# Side-chain changes in a minibinder against a TonB C-terminal domain

The target was a TonB C-terminal domain-containing protein from Xanthomonadaceae: MRSFPDRALPPAALLALALTACGDRAGPAQPPAPRPTPPVAVETPPPDYPETLACDGIGGRVVLAVTIGTDGRPSEIVVKQRSGQPALDEAATAAVRGWVFRPATAAGKPTSTTIQVPVNFTPPQPRPDFCFVLDEERKRAGG

The starting design was a 65-residue minibinder: MEIFRYEDGDYVIRVRPGDSLEEARRRMLDLQEKEGAELVIVELVHPGTTTFLEYLSPEARAAAQ

This is the structural model for those sequences.
Amino acid sequence: MRSFPDRALPPAALLALALTACGDRAGPAQPPAPRPTPPVAVETPPPDYPETLACDGIGGRVVLAVTIGTDGRPSEIVVKQRSGQPALDEAATAAVRGWVFRPATAAGKPTSTTIQVPVNFTPPQPRPDFCFVLDEERKRAGG
Amino acid sequence: MEIFRYEDGDYVIRVRPGDSLEEARRRMLDLQEKEGAELVIVELVHPGTTTFLEYLSPEARAAAQ
């Protein structure tokens, strides 16, 4: 006894089946990942120059490695090159802690990244007016 | 605001008090996208302190990692 349902419609074109929609080709190419973007400075107030060092003509160069988190805030600051004056190194670090960036992006998402931030301290010339006040205070204190 | 180009194709954008950081950012991105600059330094100038932000292009940054 033959399979009755299979033979109800023999008209032809019966075997054009097994090949249907067999996606042996690669599907559509995945879209390329969005191009990475760098962190972008939004607010970067300068370091406060320590007054006694500025008035004494003492400068230097600090190099910081600054890691900017996904919130655009510095999350880690490493002094890569010291200036030779700890107060300058601290002034540079303190300023950077308050900086604001738009974060870097990778694959369209905010990502943490590290940038190098050199800072040059050059004593202002001529001496700022506040140095006269400091000179007077030193005279009273040590005479 | 001043822009300096060096022989190796690097750029420095000097930003003084009163200049717009938004404009400096736009110029930096344009230099990377339109001129192919690998390194653009944004130099922030203030009395007594100069700070540098070193921006590598995405291609140069990937190659350095």
């Amino acid at each position: 006894m033959r399979s009755f349902p299979d033979r109800a419609l023999p008209p032809a074109a019966l075997l054009a089946l097994a090949l249907t929609a067999c996606g042996d080709r690669a599907g559509p190419a995945q879209p390329p990942a969005p191009r990475p973007t760098p962190p972008v400075a939004v607010e970067t107030p300068p370091p406060d120059y320590p007054e006694t060092l500025a008035c004494d003509g003492i400068g230097g160069r600090v190099v910081l490695a600054v890691t900017i988190g996904t919130d655009g805030r510095p999350s880690e600051i490493v002094v890569k090159q010291r200036s030779g004056q700890p107060a300058l190194d601290e002034a540079a670090t303190a300023a950077v802690r308050g900086w604001v960036f738009r974060p870097a992006t990778a694959a369209g998402k905010p990502t943490s990244t590290t940038i190098q931030v050199p800072v040059n301290f050059t004593p202002p010339q001529p001496r700022p007016d506040f140095c006269f006040v400091l000179d007077e205070e030193r005279k009273r204190a040590g005479g | 605001m001043e822009i300096f180009r060096y022989e190796d194709g690097d750029y420095v954008i000097r930003v003084r008090p009163g200049d717009s950081l938004e404009e400096a950012r736009r110029r930096m991105l344009d230099l990377q996208e339109k001129e192919g600059a690998e390194l653009v330094i944004v130099e922030l100038v203030h009395p007594g302190t100069t700070t540098f932000l070193e921006y590598l292009s995405p291609e140069a940054r990937a190659a350095a990692q």

The site combined a target strand around V117 to F121, the nearby W99, and a proline-rich stretch from P36 to P47. The binder's fourth strand paired with that target strand, while its first helix lay against the proline-rich stretch.

All structures and binding effects described here were computed by a prediction model, not measured in a laboratory. Each trial altered the working design, the best binder so far, and was compared with it.

## 1. G48T

Binder G48, in the loop before the fourth strand, shared a backbone hydrogen bond with target T122. Threonine made a far poorer predicted binder. No reliable pose emerged, but a side chain branched so near the backbone may have strained the loop.

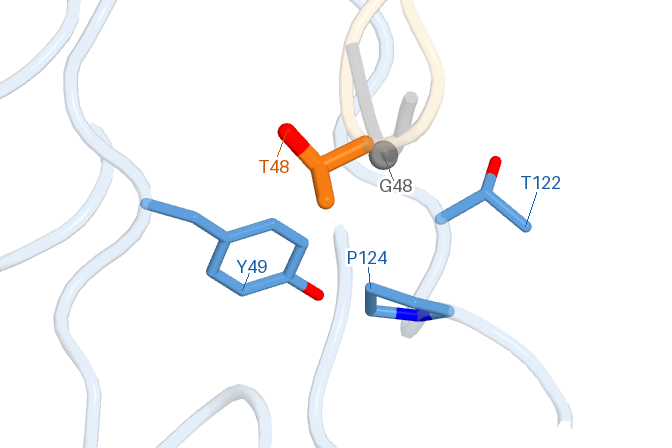
G48T overlaid on the earlier pose near target Y49, T122 and P124, with the old residue gray, the new orange and the target blue. Dashes in these pictures mark polar contacts in a single prediction; the text goes by what most predictions agree on, which may be fewer bonds.

## 2. Y55W

On the fourth strand, Y55 touched target P38 and hydrogen-bonded to the backbone of target A41. Predicted affinity was much lower with tryptophan. The binder could not be placed confidently, perhaps because the double ring was too large for this space.

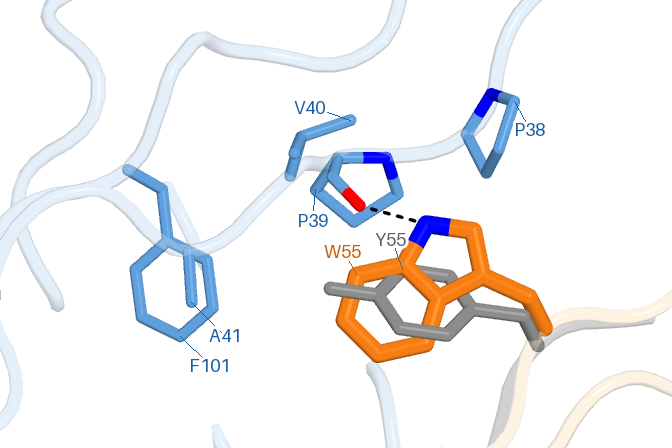
Y55W beside target P38 to A41 and F101.

## 3. R25K

R25, in the first helix, lay against target V40, close to the like charge of target R102. The predicted effect was strongly negative. The complex became uncertain, and the original contacts did not explain why.

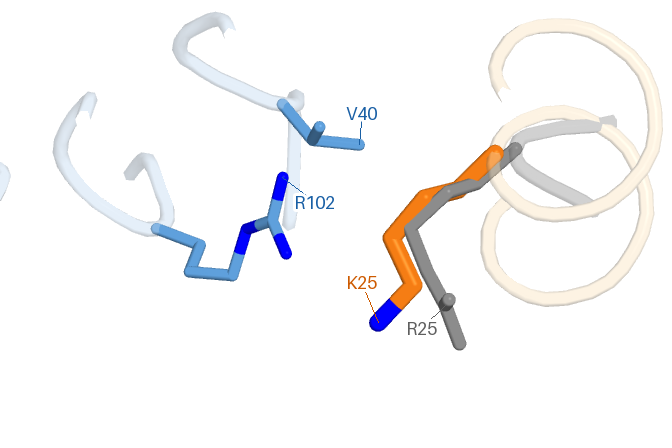
R25K near target V40 and R102.

## 4. E33D

E33, also in the first helix, had no consistent target contact. Aspartate was predicted to be tolerated, and the working design stayed unchanged. D33 formed a salt bridge with target R35, while binder F52 gained target N120 and binder L53 lost target W99. These shifts may have cancelled, or competition from water may have left the salt bridge worth little.

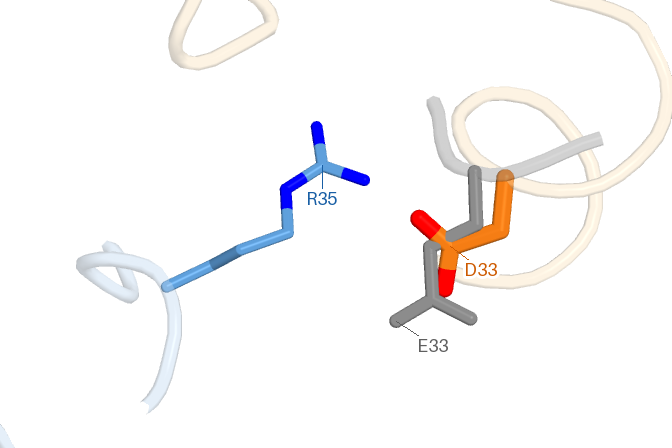
E33D with target R35.

## 5. L21I+L53P+E54A

L21 in the first helix touched target V42. On the fourth strand, L53 met target W99 and V117, and E54 met target P118. The result was a large predicted loss, with no dependable pose. Proline was the likeliest cause, since it disrupts strands, but it was not tested alone.

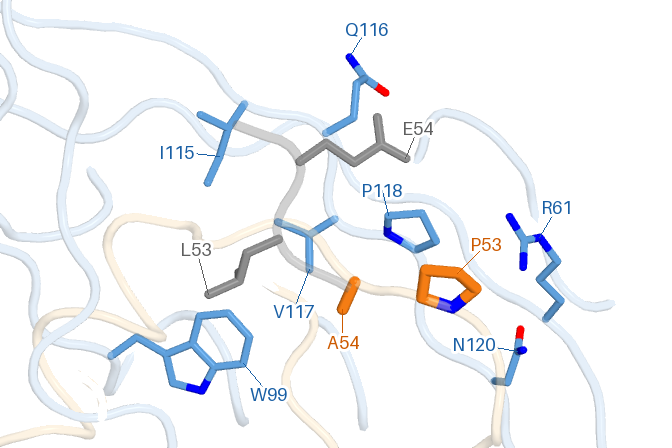
L53P and E54A overlaid on the earlier pose, near target W99 and I115 to P118.

## 6. Q32M

Q32, in the first helix, made no lasting contact with the target. Methionine gave a far better predicted binder, which became the working design. M32 rested on target P38, while binder Y55 gained target I115 and binder P58 gained target T37. A flexible, nonpolar side chain probably covered the proline ring better than a polar amide could.

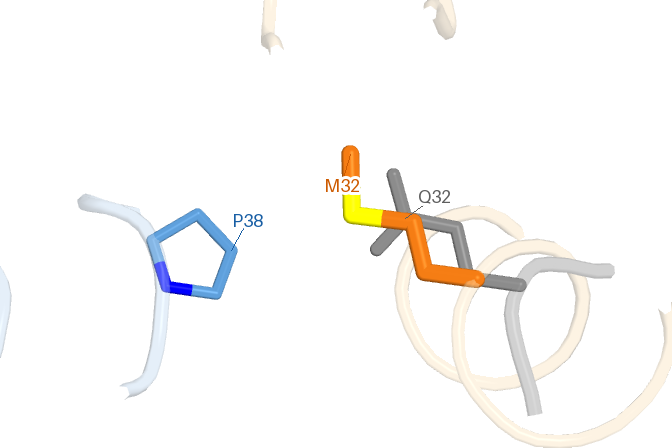
Q32M beside target P38.

## 7. E54N+Y55A+E59M

E54 paired with the backbone of target Q116 and touched target P118. Y55 met target P39, I115 and the A41 backbone, and E59 in the second helix formed a salt bridge with target R35. Together the changes were predicted to be severely damaging. No trustworthy pose remained, plausibly because the tyrosine ring was gone, although the other changes may have contributed.

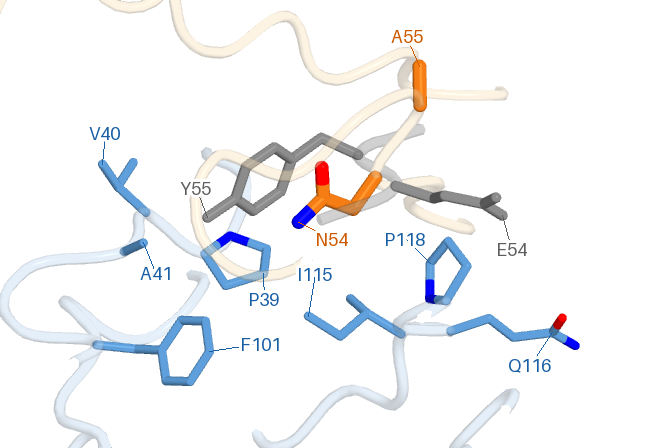
E54N and Y55A near target P39, A41, I115, Q116 and P118.

## 8. L21H+T51F

L21 only grazed target A41 to T44, and T51 on the fourth strand touched target W99. Predicted affinity was higher, and both changes were carried forward. F51 reached target T44, P46, P47, W99 and V119, whereas H21 found no regular partner. Elsewhere, binder R25 and R61 gained hydrogen bonds, while binder M28 and Y55 lost some packing. The new ring probably supplied the benefit by filling a largely nonpolar hollow, though neither change was isolated.

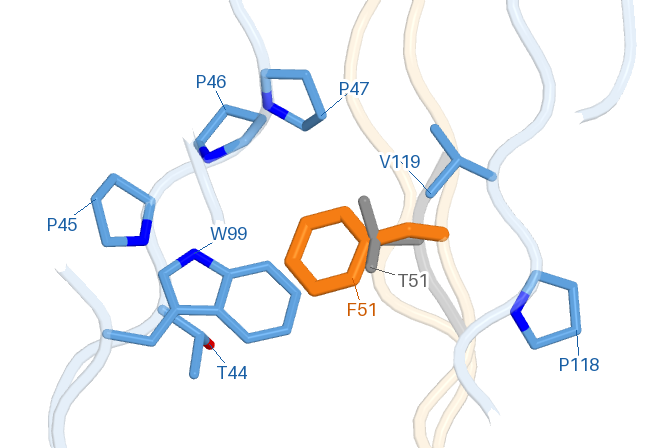
T51F among target T44 to P47, W99 and V119.

## 9. H21L+R25M+Y55F

H21 lacked a stable contact. R25 touched target V40 and hydrogen-bonded to the target backbone at A41 and V42, while Y55 touched target P39 and also bonded to A41. The predicted effect was positive, and all three changes entered the working design.

L21 now met target A41, M25 met target V40 and A41, and F55 met target P39, F101 and I115. Nonpolar packing seemingly outweighed the lost hydrogen bonds, and removing a positive charge near target R102 may have helped. Each change's share was unknown.

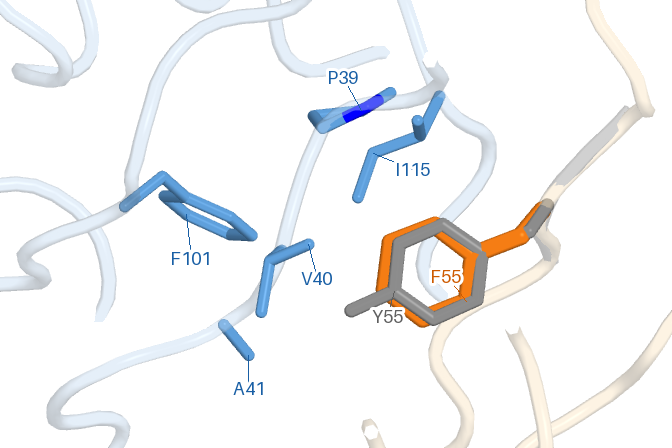
Y55F among target P39 to A41, F101 and I115.

## 10. F52N+L53S

F52, on the fourth strand, lay on target P118 and bonded to its backbone, while L53 touched target W99, I115 and V117. This variant was a much poorer predicted binder. Its placement was uncertain, possibly because serine could not replace leucine against that hydrophobic patch, though asparagine may also have weakened the strand.

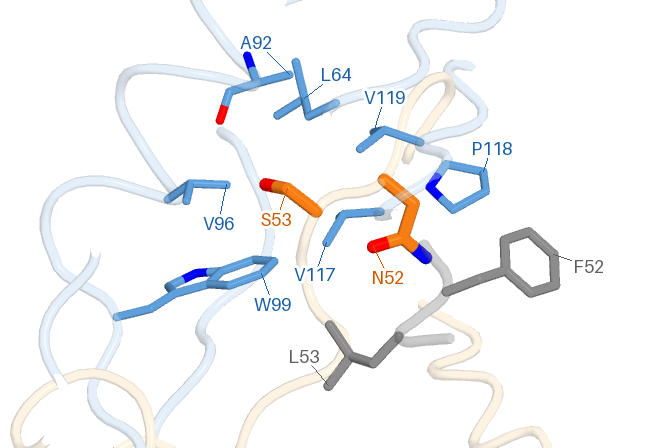
F52N and L53S overlaid on the earlier pose, near target W99 and V117 to V119.

## 11. L21F+F51M+F55I

L21 touched target A41, F51 spanned target T44 to P47, W99 and V119, and F55 met target P39, F101 and I115. Predicted affinity hardly moved, so the changes were not kept. F21 added target V42, M51 retained target P46, P47, W99 and V119, and I55 retained only target P39. Nonpolar character may have mattered more than aromaticity at binder positions 51 and 55.

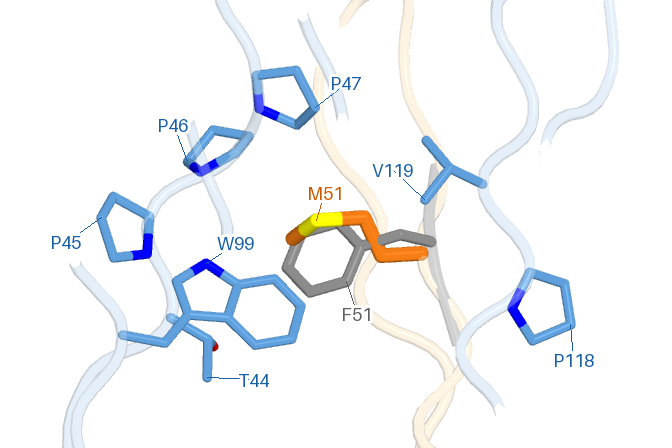
F51M among target T44 to P47, W99 and V119.

## 12. H46F

H46, in the loop before the fourth strand, leaned on target P46. The predicted effect was neutral, and histidine stayed. F46 touched the same proline, suggesting that either flat ring could cover it.

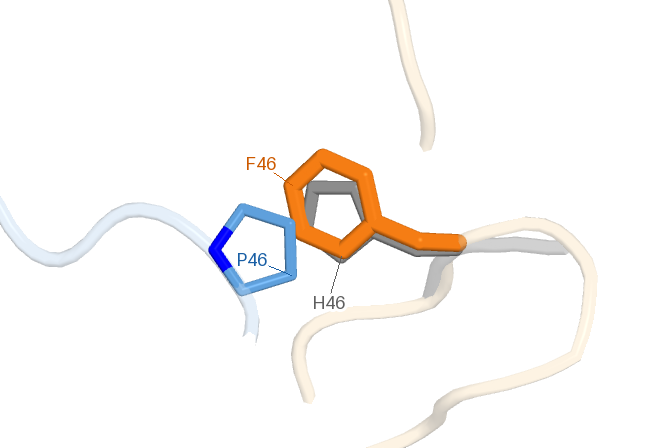
H46F beside target P46.

## 13. F52W+E54N

F52 and E54 bonded to the target backbone at P118 and Q116, respectively, and both touched P118. The pair was predicted to be tolerated but was not adopted. W52 added target N120 and N54 lost target P118, while both backbone bonds survived. Strand pairing probably counted for more here than side-chain identity.

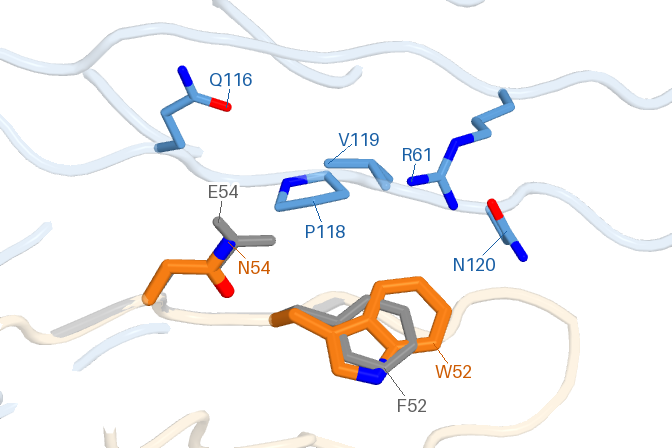
F52W and E54N near target Q116, P118 and N120.

## 14. L29E+G48W

L29 in the first helix covered target P38 and V40, and G48 bonded to the backbone of target T122. There was no clear predicted gain or loss, and the working design stood. E29 traded target P38 for a salt bridge with target R102. W48 kept the backbone bond and reached target Y49, P124, P128 and F130. The changes may have offset each other, but tryptophan's fit suggested that bulk alone did not explain the G48T result.

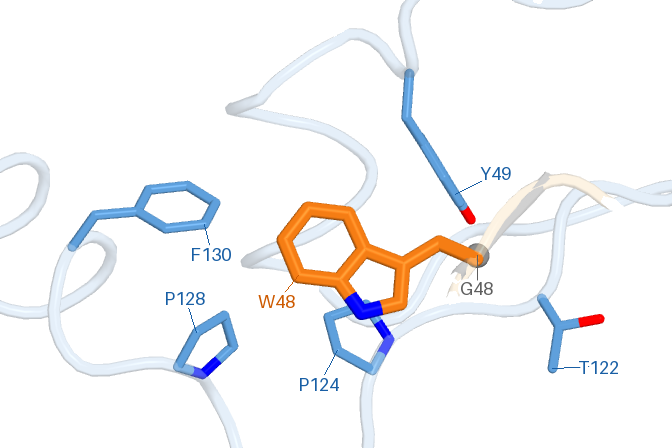
G48W near target Y49, T122, P124, P128 and F130.

## 15. M28G+F51I+F52Q

M28 in the first helix brushed target P38 and P39, F51 occupied the hollow beside target W99, and F52 lay on target P118. The variant was a comparable predicted binder and was set aside. G28 had no persistent contact, I51 retained target P46, P47, W99 and V119, and Q52 kept both packing and backbone bonding with target P118. Those preserved contacts apparently sufficed.

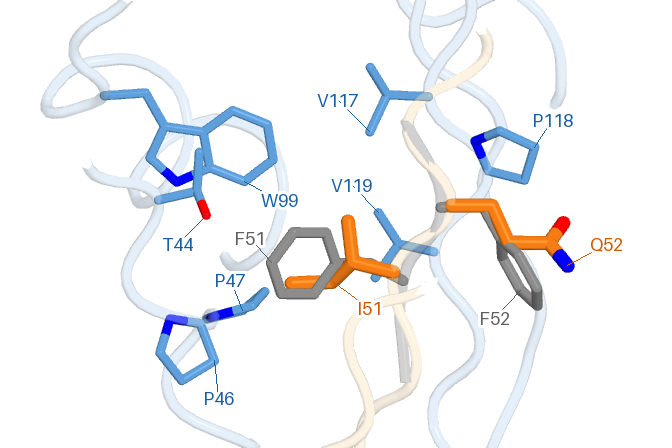
F51I and F52Q near target P46, P47, W99, P118 and V119.

## 16. R61L

Binder R61, in the second helix, rested against target T113. Predicted affinity was essentially unchanged, and arginine was retained. L61 scarcely reached that threonine, suggesting that this peripheral contact contributed little.

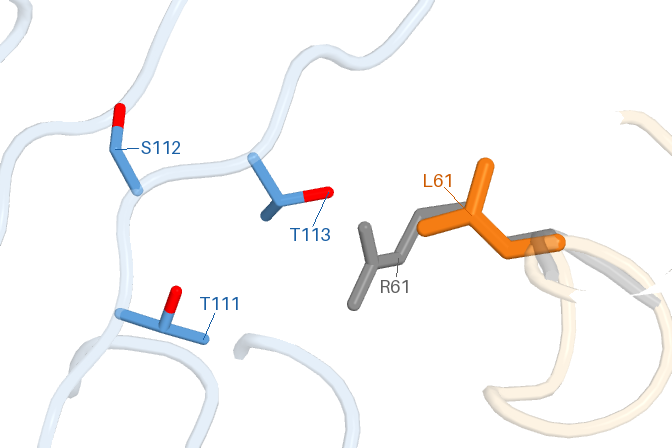
R61L near target T111, S112 and T113.

## The final design and what the target favors

The best design came from trial 9. It carried R25M+Q32M+T51F+Y55F and was a far better predicted binder than the start: MEIFRYEDGDYVIRVRPGDSLEEAMRRMLDLMEKEGAELVIVELVHPGTTFFLEFLSPEARAAAQ

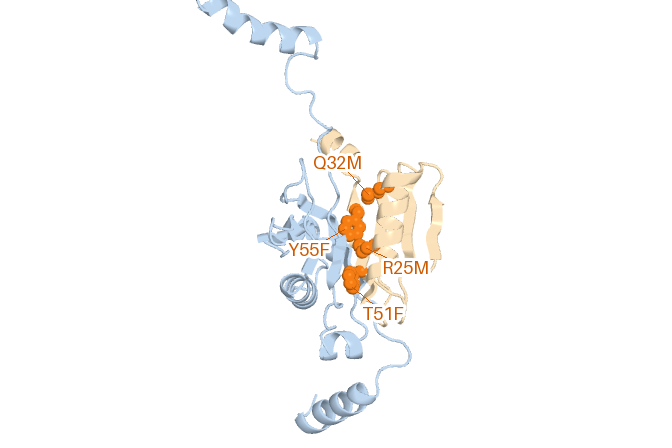
The final complex, with the target pale blue, the binder pale orange and side chains that differ from the start as orange spheres.

The predictions favored a binder strand paired with the target backbone from Q116 to T122 and flanked by nonpolar side chains. The clearest single benefit was methionine at binder position 32, over target P38. Combined changes supported phenylalanine at 51 beside target W99, leucine at 53 against target V117, phenylalanine at 55 near target P39 and F101, and methionine at 25 over target V40. In combinations, methionine or isoleucine also served at 51, and isoleucine at 55.

Binder positions 46, 52, 54 and 61 accepted some variety, and variants with new salt bridges brought no net predicted gain. The predictions argued against threonine at 48, lysine at 25 and tryptophan at 55 and, less certainly because they came with other changes, against proline or serine at 53 and alanine at 55.